# Tuning a minibinder against a SelB winged helix domain protein

The target was the translation elongation factor SelB winged helix type 3 domain-containing protein from a Gammaproteobacteria bacterium.

Target sequence: MTGYRRQIIDQIDNFHGSNPSQQGISEPSLSRSVNFSGSHFLFNVLLQSLIDDDQVTRTGTLLHKPEHRTTLSKEEKEFIAKIKPILEKSGNVAPRTRELVEMTGIPLKHLENILRETAKAGSIIRVADNRYYLPGTIMALAEFTEQLAANNTNDEGFSVIQFRDASAIGRNLCIEILEYFDKVGFTRRDGNARYLRTEKENIFGP

Starting minibinder: SREELLRRLERQFAIAEEVVRTPSDRRFFEAFKRQARRAFEANGAGADDLDGLAEIFLEALREERARQ

In silico complex, binder last:
């Protein structure tokens, strides 16, 4: 009989075989693929044990084998080269997809498709439906978050207002970024406060 | 309450501990407890969500013993 740890590893391997250009599988999809019968809490405990054992790696919300690497097509490489300086200049306030249309001259439908494909490959990060970030920008935002948490009195966490003030980002986008951090397991929310769950390198890579 | 949930978590740990036999088992169990505590903090689990933790540990320990 095959236990859940082995089934998880096998399903990730199967995902890579069928989807070599994608970085990894989401936690809910993985749970369904092994027909896990327990709670989300129990599945997360199993998953974290595999991550600590270096059998599974998390990049953002995506779970994959540690050795799995995606490669970009020529079109995707050219696209990244085109948008990277735009995203670098925009800093912490990534342009909306419609603004990228004007900045790049790429028609909206094509732009949406190539943004999704390059995000699936792990080259950029989809933070919200219309907001994509460079990995380096997310690392910088995560570093702001770690500094903010370190400056507060232990056990008090930090607020959206404190994050906004540190990042100079408008409130609504701050909420989207922090909800993304919650989703990928970098932070947790408890009422009006947020706390770090782990180091930024454990979520976003070295 | 969070206190009641924490007591339930610790009961699951007590059940799981009964199958720990060797120093290697002990190291695996201590790592498992750390991960369970992290997940408990992160997920706002209800009482029924914690049921089965000891069974999941036993399965994982059996797999780990087979790897060694």
């Amino acid at each position: 009989m095959t236990g859940y740890r082995r089934q998880i590893i096998d399903q990730i391997d199967n995902f890579h075989g069928s989807n070599p250009s994608q970085q990894g599988i989401s936690e809910p999809s993985l749970s369904r693929s092994v027909n896990f019968s327990g709670s989300h809490f129990l599945f997360n405990v199993l998953l974290q044990s595999l991550i600590d054992d270096d059998q599974v790696t998390r990049t953002g919300t995506l779970l994959h084998k540690p050795e799995h690497r995606t490669t970009l097509s020529k079109e995707e490489k050219e696209f990244i080269a085109k948008i990277k300086p735009i995203l670098e200049k925009s800093g912490n306030v990534a342009p909306r997809t419609r603004e990228l249309v004007e900045m790049t001259g790429i028609p909206l439908k094509h732009l949406e498709n190539i943004l999704r494909e390059t995000a699936k490959a792990g080259s950029i990060i989809r933070v919200a439906d219309n907001r994509y970030y460079l990995p380096g920008t997310i690392m910088a935002l995560a570093e702001f978050t770690e500094q903010l948490a370190a400056n507060n009195t232990n056990d008090e966490g930090f607020s959206v207002i404190q994050f906004r003030d540190a990042s100079a980002i408008g409130r609504n986008l701050c909420i989207e970024i922090l909800e993304y951090f919650d989703k990928v397991g970098f932070t947790r929310r408890d009422g009006n406060a947020r706390y770090l769950r782990t180091e930024k390198e454990n979520i976003f890579g070295p | 309450s969070r206190e009641e949930l924490l007591r339930r978590l610790e009961r699951q740990f007590a059940i799981a501990e009964e199958v720990v036999r060797t120093p290697s088992d002990r190291r695996f169990f201590e790592a498992f407890k750390r991960q369970a505590r992290r997940a408990f903090e992160a997920n706002g689990a209800g009482a029924d969500d914690l049921d089965g933790l000891a069974e999941i540990f036993l399965e994982a320990l059996r797999e780990e013993r087979a790897r060694q």

Nothing here was measured: every structure and every effect on binding is a prediction.

## Candidate 1: Q35M

Predicted affinity rose with Q35M, in the binder's second helix. The glutamine had rested against the target's Q48 and D52 and hydrogen-bonded to D52. Methionine gave up that bond but still lay against both residues, which suggests that a flexible nonpolar chain suited this stretch of target helix better than an amide. The substitution was carried forward.

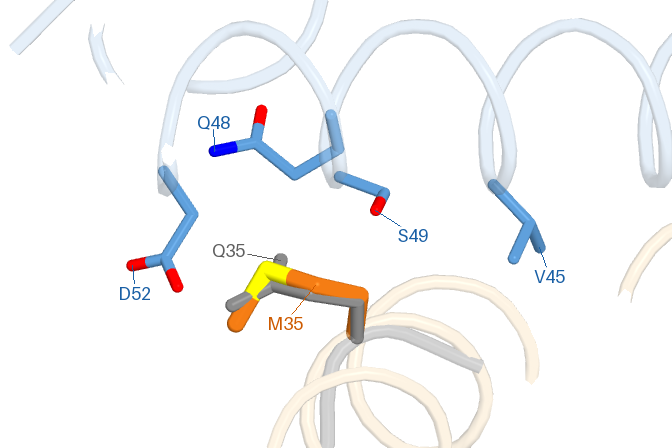
Q35M beside the target's V45, Q48, S49 and D52, with the old side chain in gray, the new one in orange and target residues in blue. These views use one predicted model apiece and draw its polar contacts as dashes; the description keeps to bonds found in a majority of the models.

## Candidate 2: L53M

L53M, in the binder's third helix, was predicted to be very harmful. Leucine had sat against the target's L42, whereas the methionine variant could not be placed on the target with confidence. A longer, unbranched side chain may have fitted this hydrophobic spot poorly, but there were no reliable contacts to confirm that.

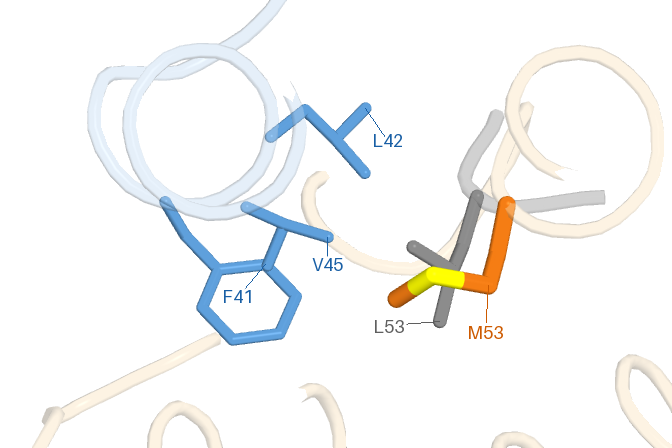
L53M with the target's F41, L42 and V45.

## Candidate 3: F28M

With F28M, predicted affinity fell sharply. The ring, in the binder's second helix, had leaned on the target's R5, and methionine found no lasting partner. The binder's A36 also lost touch with the target's V45. The phenylalanine may have mattered as much for supporting the binder's own helices as for touching the arginine.

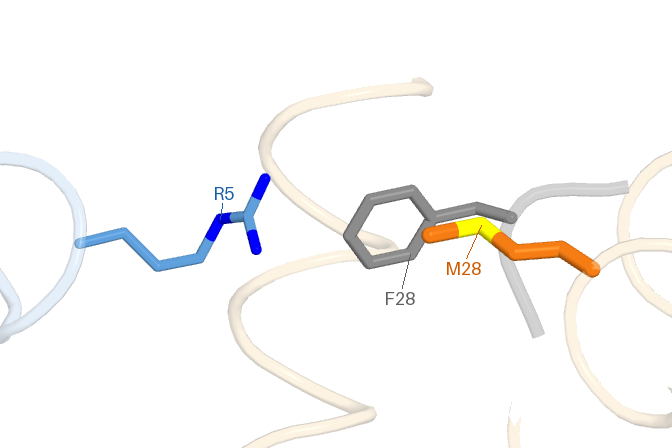
F28M and the target's R5.

## Candidate 4: E59K

The charge reversal E59K left predicted affinity about where it was. This third-helix glutamate had only grazed the target's G3 and Y4, and lysine made no consistent contact. Charge seemed to count for little at such a loosely engaged position. Q35M alone remained the best design so far.

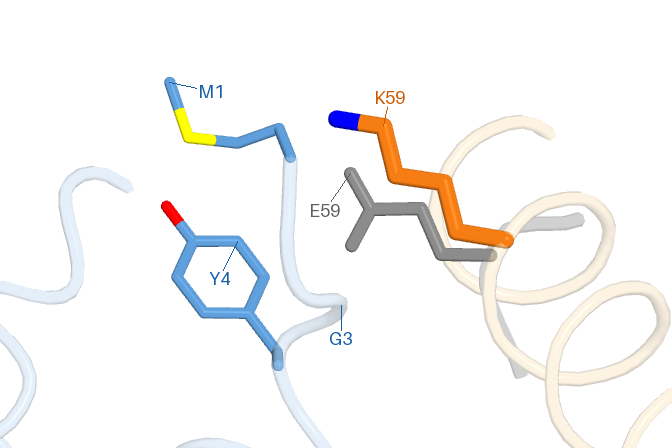
E59K near the target's M1, G3 and Y4.

## Candidate 5: L50I

L50I was predicted to be harmless, though no help. From the loop between the binder's second and third helices, leucine had pressed on the target's F41, while isoleucine merely brushed F41 and L42. Keeping a hydrophobic residue of the same size was apparently enough. The substitution was not kept.

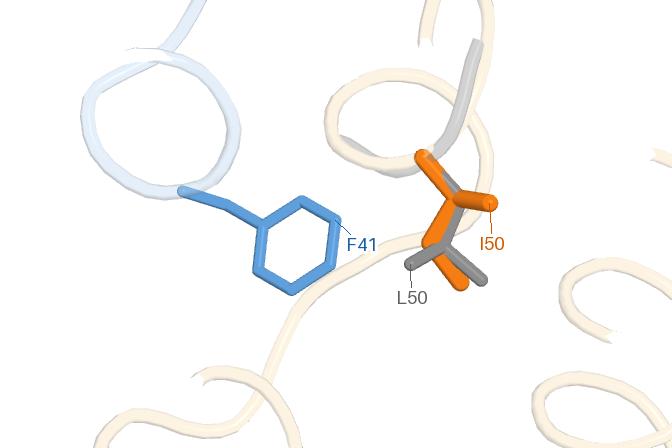
L50I next to the target's F41.

## Candidate 6: G52F

Predicted affinity dropped steeply with G52F. The glycine, at the end of the same binder loop, had been in faint contact with the target's L42. With phenylalanine there, no trustworthy binding arrangement emerged. The ring may have lacked room, or the loop may have needed backbone angles that glycine adopts most easily.

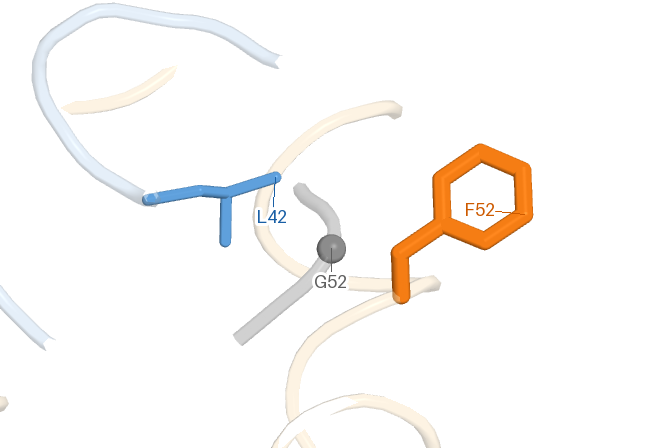
G52F alongside the target's L42.

## Candidate 7: L53I

L53I made no appreciable difference to predicted affinity. Isoleucine retained the leucine's contact with the target's L42 and also reached F41, while nearby contacts were both gained and lost. Taken with L53M, this suggested that the site accepted a compact, branched hydrophobic residue more readily than a long, flexible one. Leucine stayed.

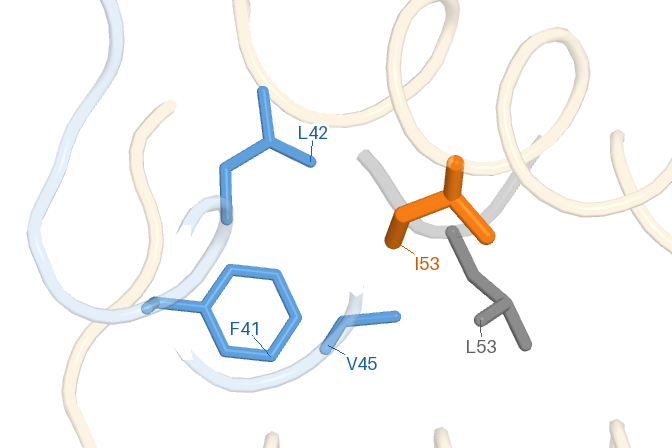
L53I among the target's F41, L42 and V45.

## Candidate 8: D49M

The loop substitution D49M was predicted to be harmful. Aspartate had lain against the target's S39 and formed a backbone hydrogen bond with it. Methionine preserved the bond but moved its side chain onto the target's F41, and a salt bridge between the binder's R38 and the target's E199 disappeared. The new hydrophobic contact did not compensate, perhaps because a short polar residue held the loop in better shape.

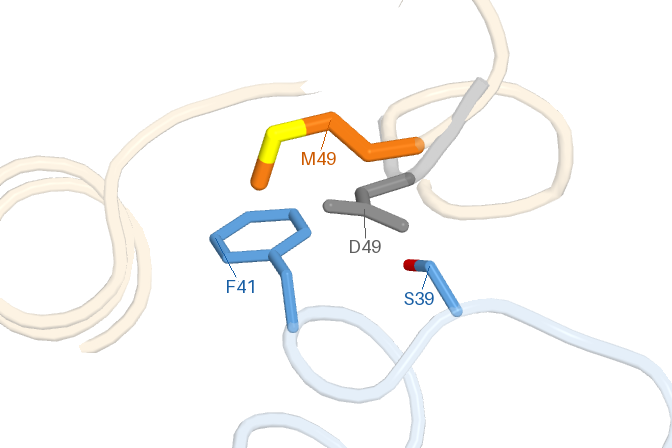
D49M with the target's S39 and F41.

## Candidate 9: F40L

F40L raised predicted affinity. The phenylalanine, in the binder's second helix, had hardly reached the target's F41, yet the smaller leucine settled against it. The binder's L53 also met F41, and M35 moved from the target's D52 toward V45 and S49. Less bulk plausibly let the hydrophobic surfaces nest more closely.

The binder's F28 lost its contact with the target's R5 here, so that contact alone probably did not explain the cost of F28M. Q35M + F40L became the best design so far.

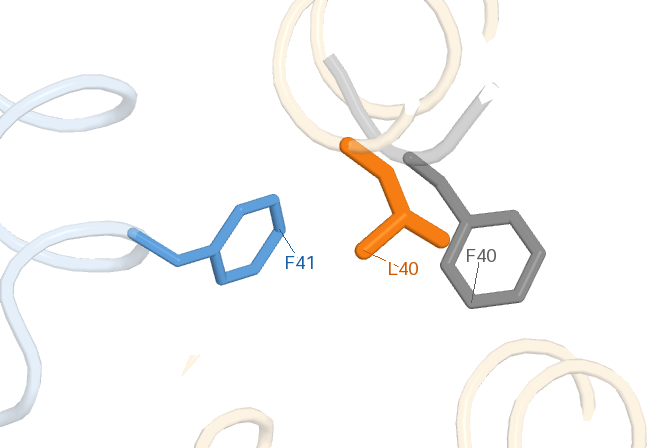
F40L and the target's F41.

## Candidate 10: A42Y

A large fall in predicted affinity followed A42Y. Near the end of the binder's second helix, alanine had made a backbone hydrogen bond with the target's R197. Tyrosine lay against R197 without that bond, and the binder's R67 ended up near the like-charged R5 of the target. A small side chain may have been what let the backbone approach this target loop.

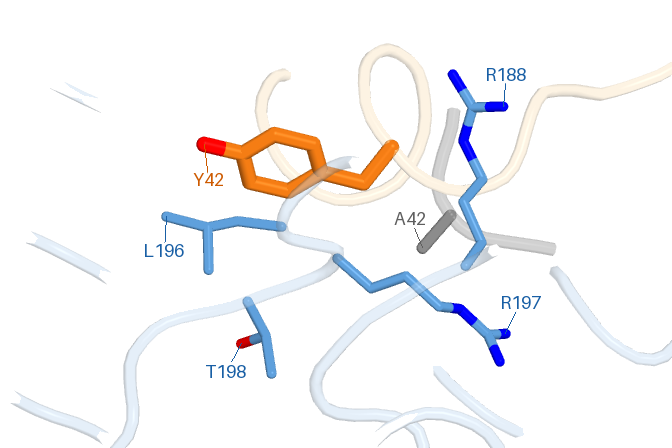
A42Y by the target's R188, L196, R197 and T198.

## Candidate 11: E59P

E59P was predicted to do severe harm. In the best design so far, the glutamate had hydrogen-bonded to the backbone of the target's G3 and rested on R5. Proline held no stable contact, and the binder sat differently on the target. Since lysine had been tolerated here, albeit before F40L, the likelier cause was proline's disruption of the third helix rather than the lost charge.

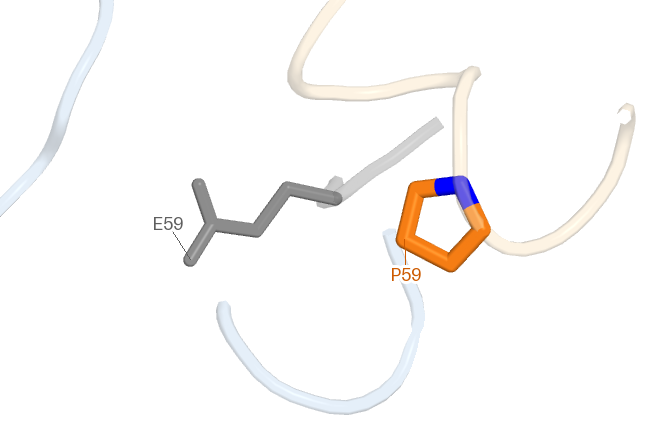
E59P, with no target residue near enough to be drawn.

## Candidate 12: A39V

Predicted affinity went up with A39V. Alanine, in the binder's second helix, had touched only the target's F41. Valine kept that contact and extended to N44, V45 and Q48, so its extra methyl groups appeared to fill spare room along the target helix. Q35M + A39V + F40L was now the best design so far.

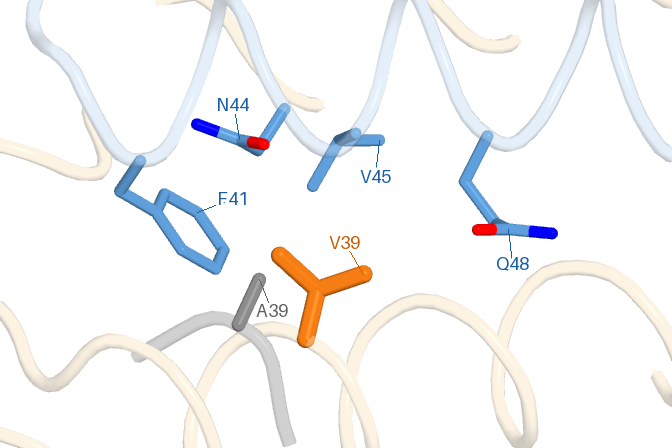
A39V against the target's F41, N44, V45 and Q48.

## Candidate 13: F32R

F32R lowered predicted affinity drastically. The second-helix phenylalanine had covered the target's V45. Arginine instead formed salt bridges with the target's D52 and D53 and a hydrogen bond to the backbone of S49, while the binder's V39 and N43 each lost some contact. Exposed ion pairs compete with water, and these were probably a poor exchange for buried hydrophobic surface.

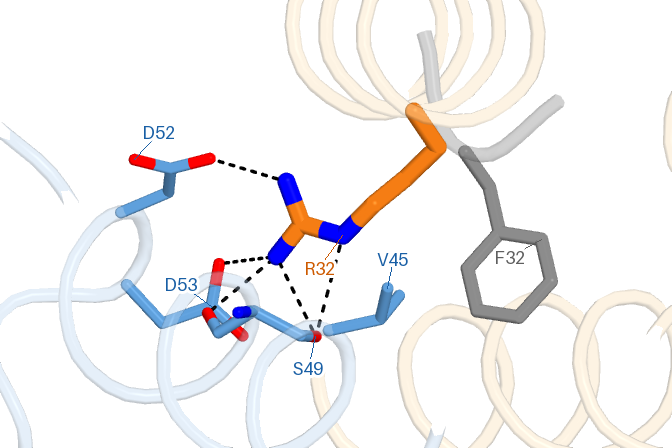
F32R with the target's V45, S49, D52 and D53.

## Candidate 14: N43M

The predicted effect of N43M was strongly harmful. At the end of the binder's second helix, asparagine had nestled against the target's H40 and N44. Methionine engaged nothing steadily, and the binder shifted, pulling V39 off the target's N44 and Q48 and A42 off its packing with R197. A short amide may have suited both these polar neighbors and the turn out of the helix.

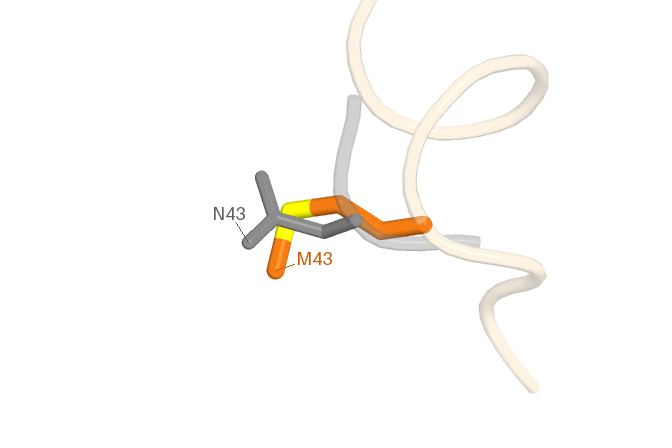
N43M, with no target residue within drawing range.

## Candidate 15: R38Y

Predicted affinity fell a long way with R38Y. The second-helix arginine had been only marginally in touch with the target's D52. Tyrosine leaned on the target's E199 instead, and the binder moved, separating L40 from the target's F41 and V39 from N44 and Q48. Losing a positive charge near acidic residues may have contributed, as may the loss of the contacts gained through F40L and A39V.

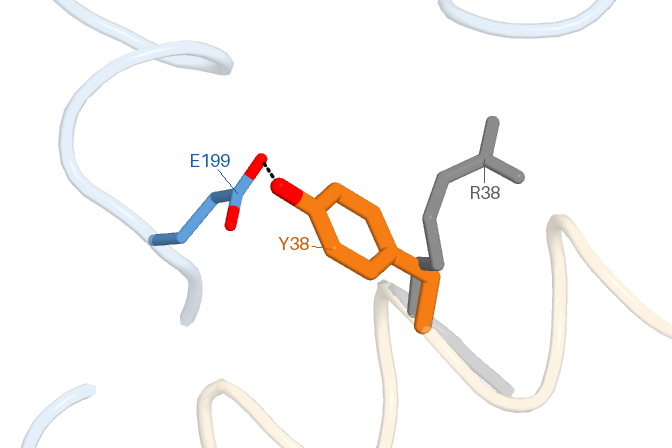
R38Y beside the target's E199.

## Candidate 16: D49Y

For D49Y, the prediction was a steep loss of affinity. The binder's aspartate had still been resting on the target's S39 with its backbone hydrogen bond, but the tyrosine variant yielded no dependable complex to inspect. Together with D49M, this pointed to a loop position ill suited to larger, more hydrophobic residues.

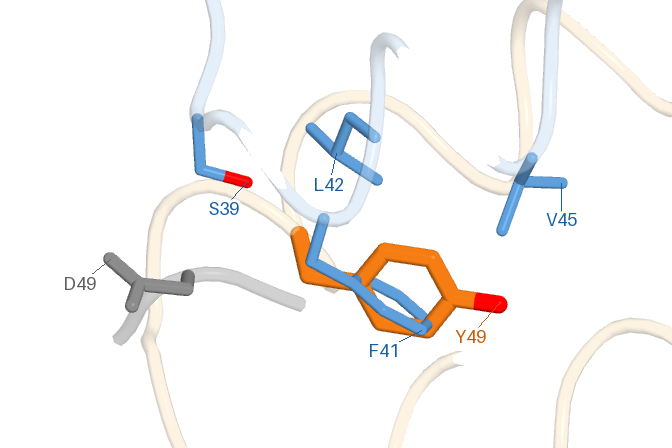
D49Y near the target's S39, F41, L42 and V45.

## Candidate 17: E63D

Predicted affinity held steady with E63D, in the binder's third helix. Like glutamate, aspartate lay against the target's R5 and formed a salt bridge with it. The shorter chain lost a hydrogen bond to the target's Q55 but also escaped the like charge of D53, and these effects may have cancelled. The substitution was not carried forward.

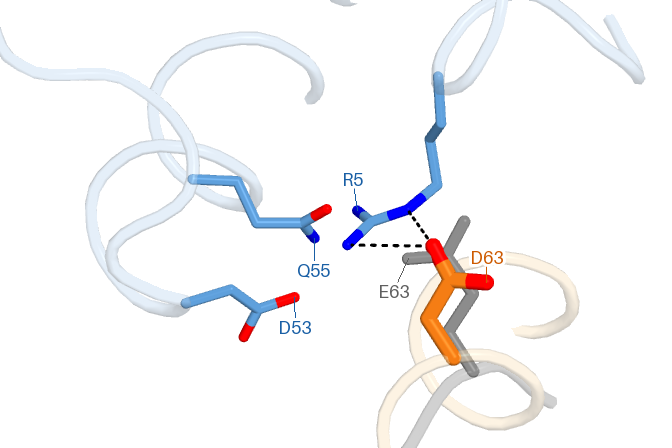
E63D with the target's R5, D53 and Q55.

## The final design

The best design overall was Q35M + A39V + F40L. Its predicted affinity was far above that of the starting minibinder, and its interface was modelled with confidence.

Final sequence: SREELLRRLERQFAIAEEVVRTPSDRRFFEAFKRMARRVLEANGAGADDLDGLAEIFLEALREERARQ

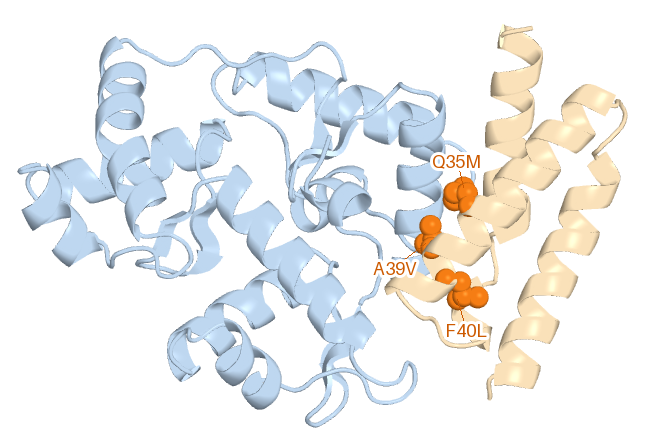
The whole final complex, with the target in pale blue, the binder in pale orange and the side chains that differ from the start as orange spheres.

## What this target wants

The predictions favored a snug hydrophobic face against the target helix bearing F41, L42, V45 and L46. On the binder, that meant phenylalanine at 32, methionine at 35, valine at 39 and leucine at 40, backed by leucine or isoleucine at 50 and 53. The binder's I56 also contacted this patch but was never varied.

Around that core, the predictions favored small or short residues on the binder: A42 by the target's R197, N43 by H40 and N44, D49 by S39, and G52 by L42. Either acidic residue at binder position 63 paired with the target's R5, and position 59 accepted either charge. The binder's F28 and R38 were best left in place despite their weak direct contacts.

The changes to avoid, by these predictions, were bulky residues in and beside the binder's loop, methionine at 53, proline in the third helix, and trading the hydrophobic cover on the target's V45 for salt bridges.